Student: The target is bacterial 6-carboxy-5,6,7,8-tetrahydropterin synthase: MYYVRKRLEISAAHQLELSYPSKCTNLHGHNWIITVECRARELNADGMVVDFTKIKELVMDRLDHAVINDVIDCNPTAENIARWIVDTVPNCWRCEVQESEGNVAIYEKD

The starting minibinder is: GSNLSEAEEYERAREVADKFFEKNPEYLESEEKIDQFIMAVYRIMRERYGADLDVEALKAFLRREAAAVKAR

Here is the predicted structure of the unmutated complex.
Amino acid sequence: MYYVRKRLEISAAHQLELSYPSKCTNLHGHNWIITVECRARELNADGMVVDFTKIKELVMDRLDHAVINDVIDCNPTAENIARWIVDTVPNCWRCEVQESEGNVAIYEKD
Amino acid sequence: GSNLSEAEEYERAREVADKFFEKNPEYLESEEKIDQFIMAVYRIMRERYGADLDVEALKAFLRREAAAVKAR
Repeated sequence: MYYVRKRLEISAAHQLELSYPSKCTNLHGHNWIITVECRARELNADGMVVDFTKIKELVMDRLDHAVINDVIDCNPTAENIARWIVDTVPNCWRCEVQESEGNVAIYEKD
Repeated sequence: GSNLSEAEEYERAREVADKFFEKNPEYLESEEKIDQFIMAVYRIMRERYGADLDVEALKAFLRREAAAVKAR
């Protein structure tokens, strides 16, 4: 099994839909730390699990300086952002999204 | 806390705000949307640079920046 990992640092804004009153329902920004992990049993024709430039295009270029609500079709919690990344990046099986210091969400495929 | 001078903090805040307004031009449509975006920049400046800028001064500064971006 081959594994690759890419760390991204993104400045982005989001607002949450919650069933209770919270400051998180107002638009606010974070400096997000995202770790994208991909794997494959076989490399592609170029000898890669996935091109690191492709991860940048699909994740960094879309989310950096964005309002994440406009990029992702669901309530943009750190958990849902992590899941969206796993579903978007080829061969991705796990994503860690640090919303802020000490607050990390993880999504992992079965 | 930041290692940046106050002038450097404002320059970084201007740079962050410019990129946000460029990528999300709909936030230039009203003073309310502009202020929402400024508050997002404020938090990013704290998290990324440890900046502790005065909120009202930052709003005044970035409202002028939003006007300049809008005029381009």

Every structure and binding effect here is computed, not measured.

Does the binder change K23W strengthen predicted binding?

Tutor: No, it gets weaker. Tryptophan still lies against target H65 and A66, but lacks lysine's hydrogen bonds to the target backbone at D61 and D64, which probably explains the loss. The start remains the incumbent, our best design so far.

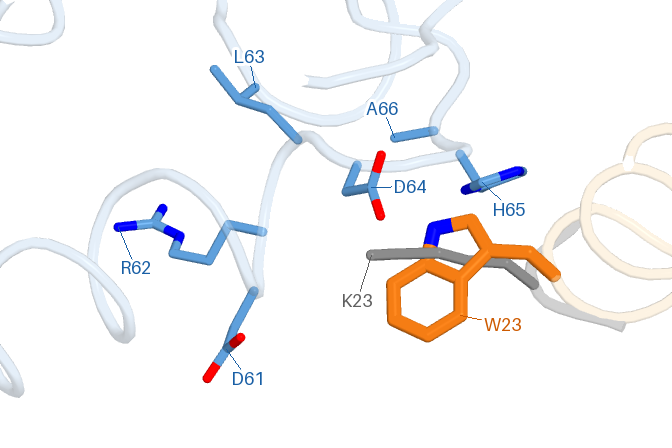
K23W near target D61 through A66, with the old side chain gray, the new one orange and target residues blue. Throughout, dashed lines are the polar contacts of just the one model drawn; some don't hold up in repeat predictions, and the text doesn't count them.

Student: Is binding lost with K19S/R43Q?

Tutor: No, it's predicted to be preserved. Serine keeps lysine's contact with target H65. Where arginine rests on target G29, glutamine hydrogen-bonds to that residue's backbone and touches target H28. With no gain, the incumbent stays.

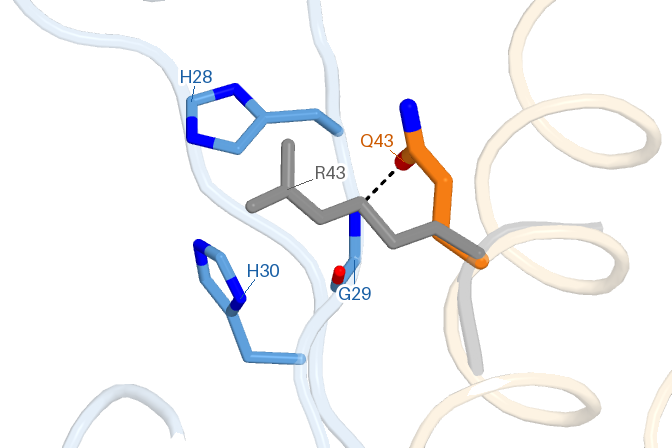
R43Q beside target H28, G29 and H30.

Student: Is binding diminished in the V16H mutant?

Tutor: No, it is greatly enhanced in the prediction. Valine, on the binder's first helix, only grazes target H65, whereas histidine hydrogen-bonds to it. Longer reach and a polar ring nitrogen likely account for the gain. This becomes the incumbent.

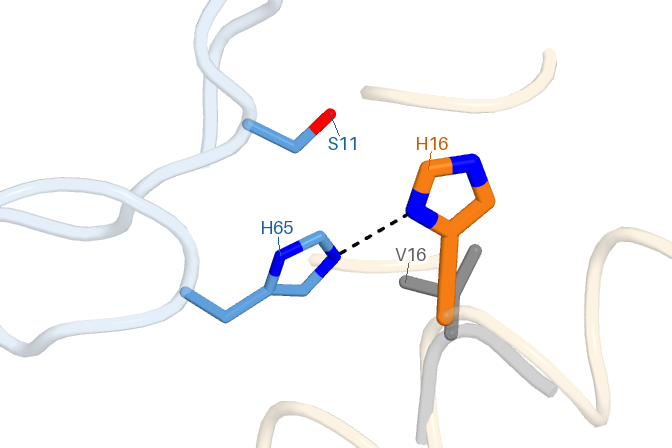
V16H with target S11 and H65.

Student: Compared with the incumbent, has I44T/R48A improved binding?

Tutor: No, predicted binding has declined sharply. Threonine trades isoleucine's packing against target S11, G29 and H30 for a hydrogen bond to that serine. Alanine gives up arginine's salt bridge with target E9 and hydrogen bond to target S11. Binder E47 also loses its hydrogen bonds. Either change could be responsible.

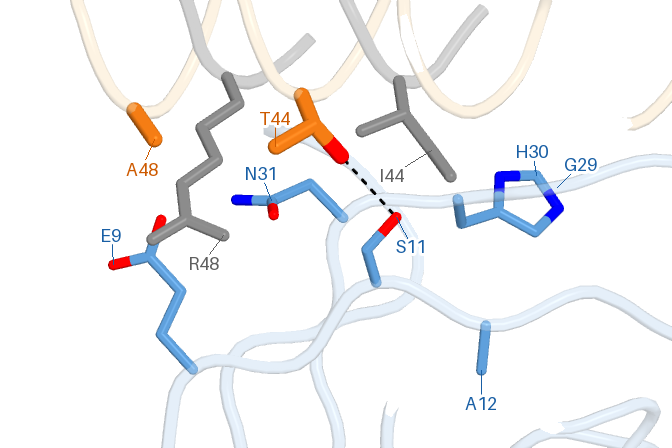
I44T/R48A among target E9, S11, G29, H30 and N31.

Student: Is the Q36W mutant a weaker or stronger partner?

Tutor: Apparently neither, as modelled. Tryptophan leans on target L27, which glutamine hardly reaches, but the added contact brings no evident benefit and the change is not kept.

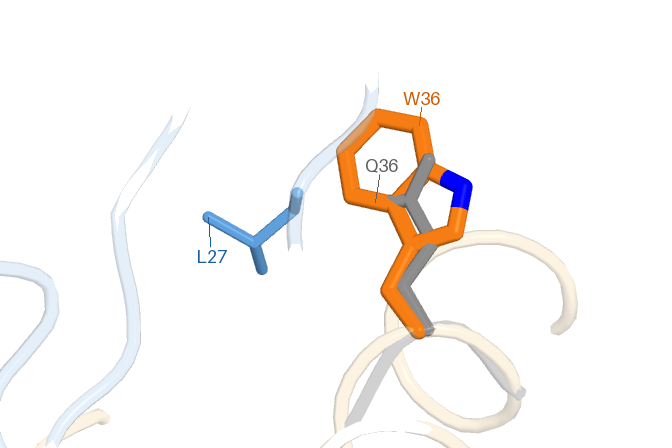
Q36W next to target L27.

Student: Up, down or flat: how does H16I/A57E affect binding?

Tutor: Down, by prediction. Isoleucine's side chain cannot make histidine's hydrogen bond to target H65. Binder position 57, on the fourth helix, has no lasting target contact either way, so suspicion falls on H16I.

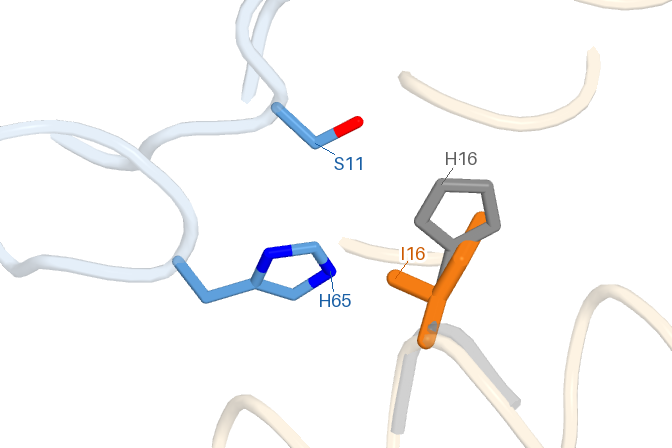
H16I beside target S11 and H65.

Student: Does H16I alone strengthen binding?

Tutor: No, computed binding gets much weaker. The bond to target H65 again disappears, as does binder R48's salt bridge with target E9. Like valine, isoleucine seems a poor match for a polar partner. The contacts don't establish why adding A57E softens the loss.

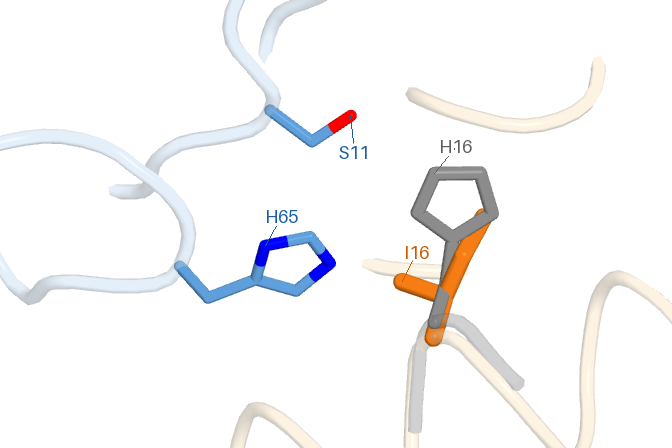
H16I with target S11 and H65.

Student: Is binding lost with F20Q?

Tutor: Yes, predicted binding declines steeply. Phenylalanine sits against target A12 and H65, while glutamine merely brushes the histidine. A broad, nonpolar ring probably covers this surface in a way a flexible amide cannot.

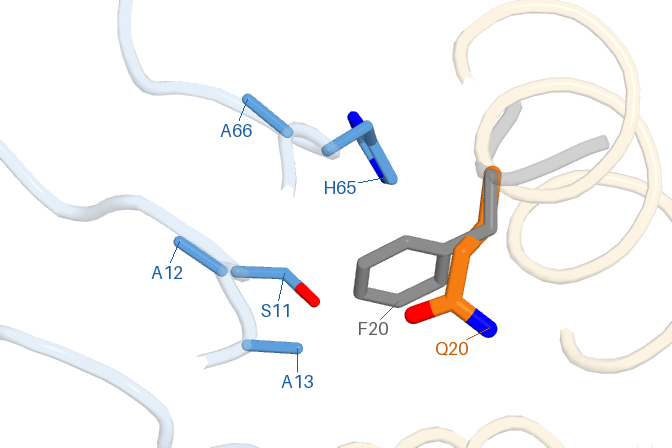
F20Q near target A12, A13 and H65.

Student: Is binding diminished in the E26K/R43D mutant?

Tutor: No, modelled binding is enhanced. Glutamate puts a negative charge near target D70, and lysine turns that likely repulsion into a salt bridge. Aspartate keeps the contact with target G29 and adds a hydrogen bond to its backbone. Neither change is tested alone, and both enter the new incumbent alongside V16H.

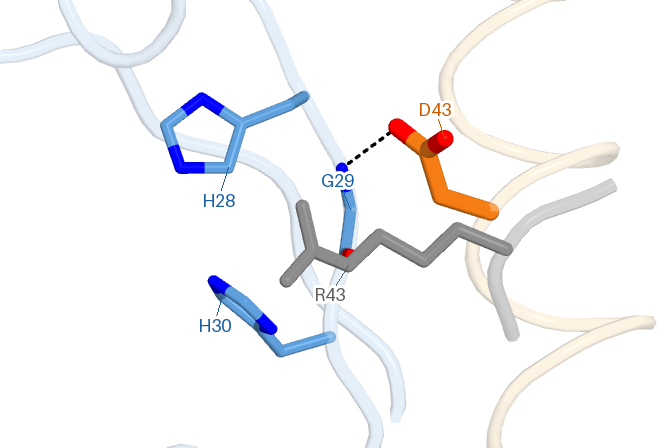
R43D alongside target H28, G29 and H30.

Student: Against that incumbent, has H16F/I44L improved binding?

Tutor: No, predicted binding has fallen a long way. Phenylalanine touches target S11 and H65 but forfeits the hydrogen bond, while leucine retains isoleucine's contacts. That points toward H16F, although leucine's different branching may also cost something.

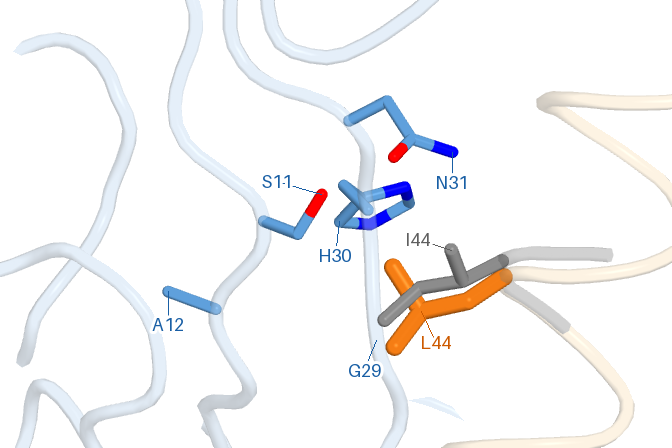
I44L amid target S11, G29, H30 and N31.

Student: Is the E47D mutant a weaker or stronger partner?

Tutor: Neither, the prediction suggests. The shorter aspartate loses glutamate's hydrogen bonds to target H30 and the backbone of target N31. They seem to add little, perhaps because water competes for the same groups. The incumbent keeps E47.

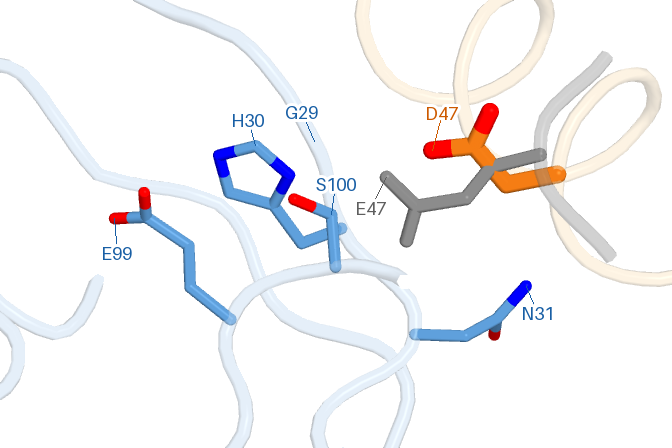
E47D near target G29, H30, N31 and S100.

Student: Does binding go up, down or stay flat with K23E?

Tutor: Down, as computed. Glutamate still touches target H65, but loses the contact with target A66 and the bonds to the target backbone at D61 and D64. Together with K23W, this suggests that backbone oxygens there favor lysine's flexible, positively charged donor.

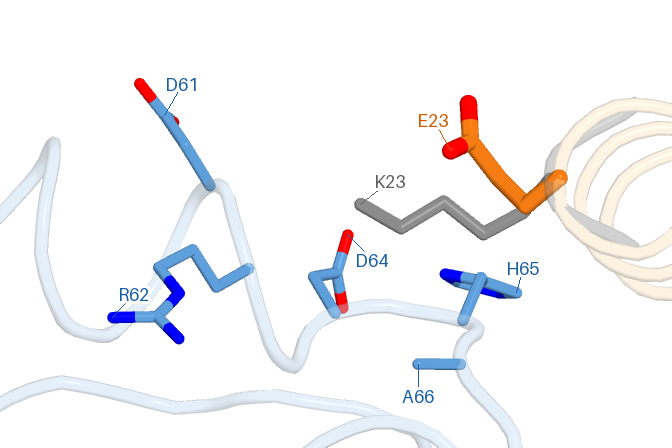
K23E beside target D61, D64, H65 and A66.

Student: Does I44Q strengthen binding?

Tutor: No, predicted binding gets far weaker. Glutamine still meets target S11, G29 and H30, with a hydrogen bond to the backbone of target A12 replacing one to target N31. Burying a polar amide may cost more than that bond repays.

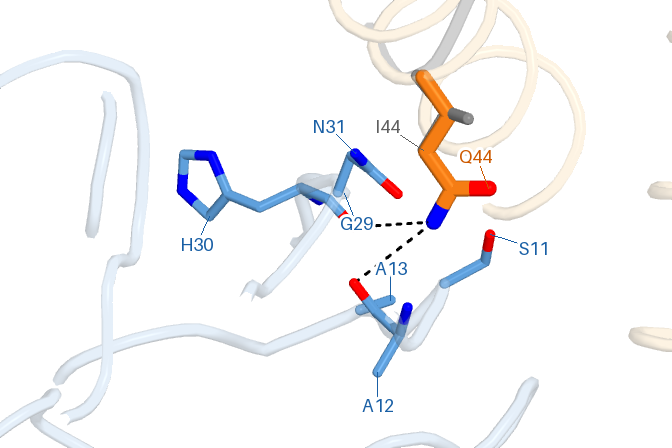
I44Q among target S11, A12, G29, H30 and N31.

Student: Is binding lost with I44K?

Tutor: Yes, modelled binding drops heavily. Lysine leaves the patch formed by target S11, G29 and H30, touching only target N31, and binder D43 loses its hold on target G29. A long, charged side chain appears ill suited here.

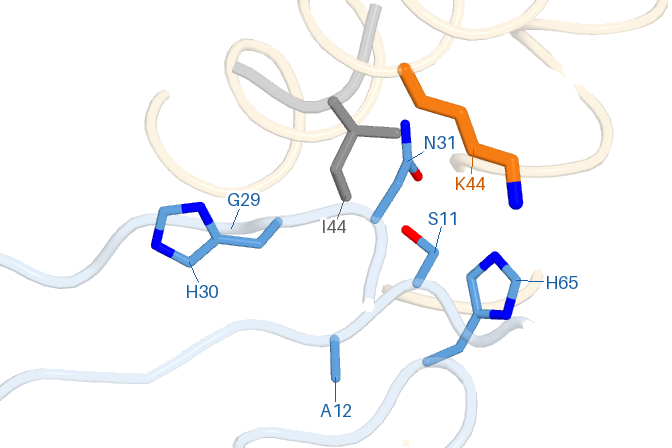
I44K with target S11, G29, H30 and N31.

Student: Is binding diminished in the F37I mutant?

Tutor: No, it is predicted to be enhanced. Isoleucine makes less contact with target L27 and V67 than phenylalanine, so its own contacts don't explain the gain. However, binder N24 now rests against target A66 and V67, and binder A40 against target H28. Less bulk may let them settle closer. F37I joins the incumbent.

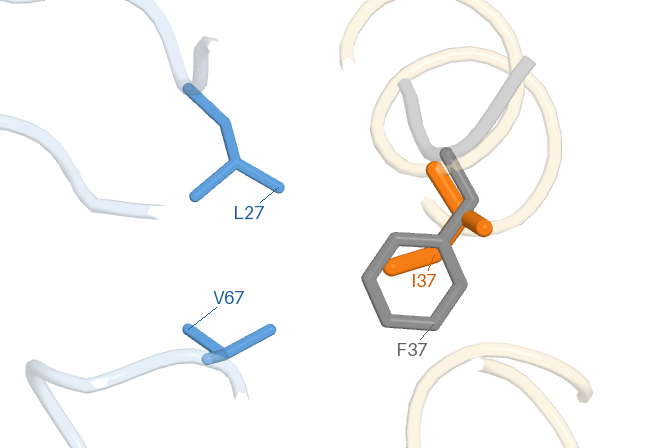
F37I beside target L27 and V67.

Student: Has K26Y/I37Y improved binding over this incumbent?

Tutor: No, computed binding has declined greatly. Binder Y26 replaces the salt bridge to target D70 with a hydrogen bond. Binder Y37 restores a ring against target L27 and V67, while binder N24 loses its contacts with target A66 and V67. That fits the idea about bulk, though the two effects cannot be separated.

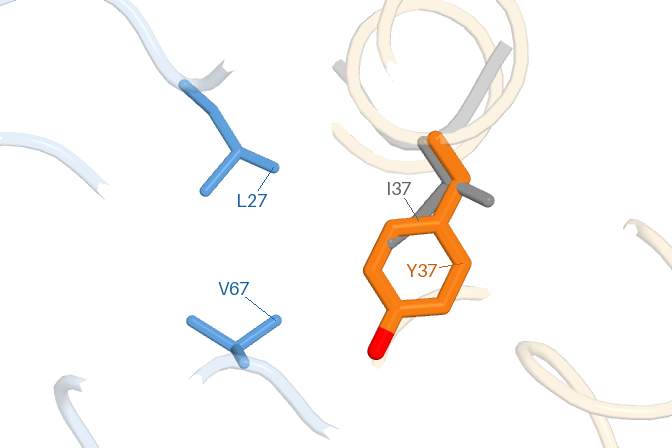
I37Y next to target L27 and V67.

Student: Is the R48Y mutant a weaker or stronger partner?

Tutor: Apparently neither, by prediction. Tyrosine keeps arginine's contact with target N31 and adds one with target E9, without clear benefit. Arginine stays.

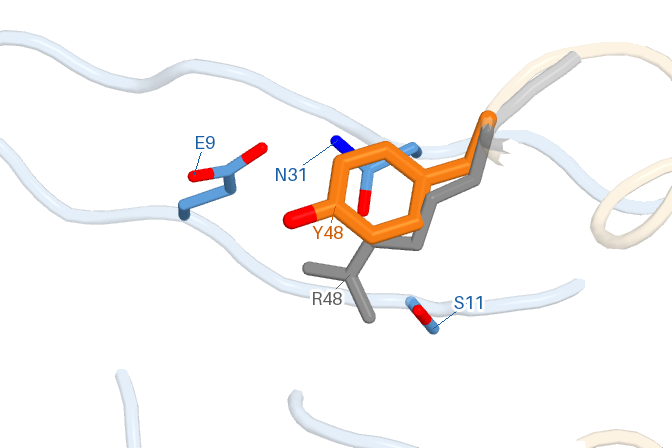
R48Y near target E9, S11 and N31.

Student: Up, down or flat for K19H/I44H?

Tutor: Far down, in the prediction. Binder H19 preserves the contact with target H65. Binder H44 hydrogen-bonds to target S11 but no longer covers target G29 and H30. Given the single changes at position 44, I44H is the likelier cause.

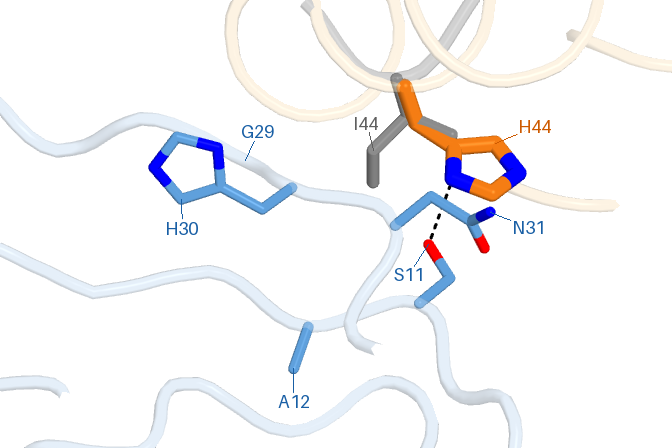
I44H amid target S11, G29, H30 and N31.

Student: Which design ranks best overall?

Tutor: The V16H/E26K/F37I/R43D mutant, predicted to bind far better than the start: GSNLSEAEEYERAREHADKFFEKNPKYLESEEKIDQIIMAVYDIMRERYGADLDVEALKAFLRREAAAVKAR

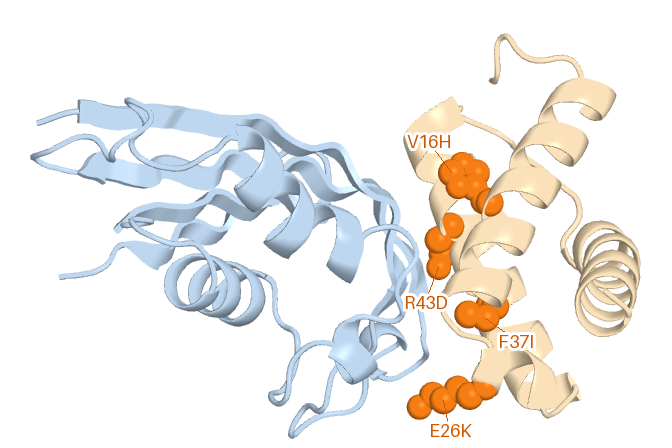
The final complex, with the target pale blue, the binder pale orange and the V16H/E26K/F37I/R43D side chains as orange spheres.

Student: What does this target want from a binder?

Tutor: The predictions favor a first helix that surrounds target H65 and its neighbors: a hydrogen-bonding histidine at binder position 16, a phenylalanine ring at 20 and a lysine at 23 reaching the target backbone. On the third helix, they favor isoleucine at 44, against target S11, G29 and H30, and isoleucine over an aromatic ring at 37. Binder K26, facing target D70, and binder D43, bonding to target G29, are favored as a pair.

Binder positions 19, 36, 47 and 48 each tolerate a substitution, so added contacts or hydrogen bonds need not improve predicted binding. The predictions argue against purely nonpolar side chains at 16, losing the ring at 20, replacing lysine at 23, and polar or charged side chains at 44.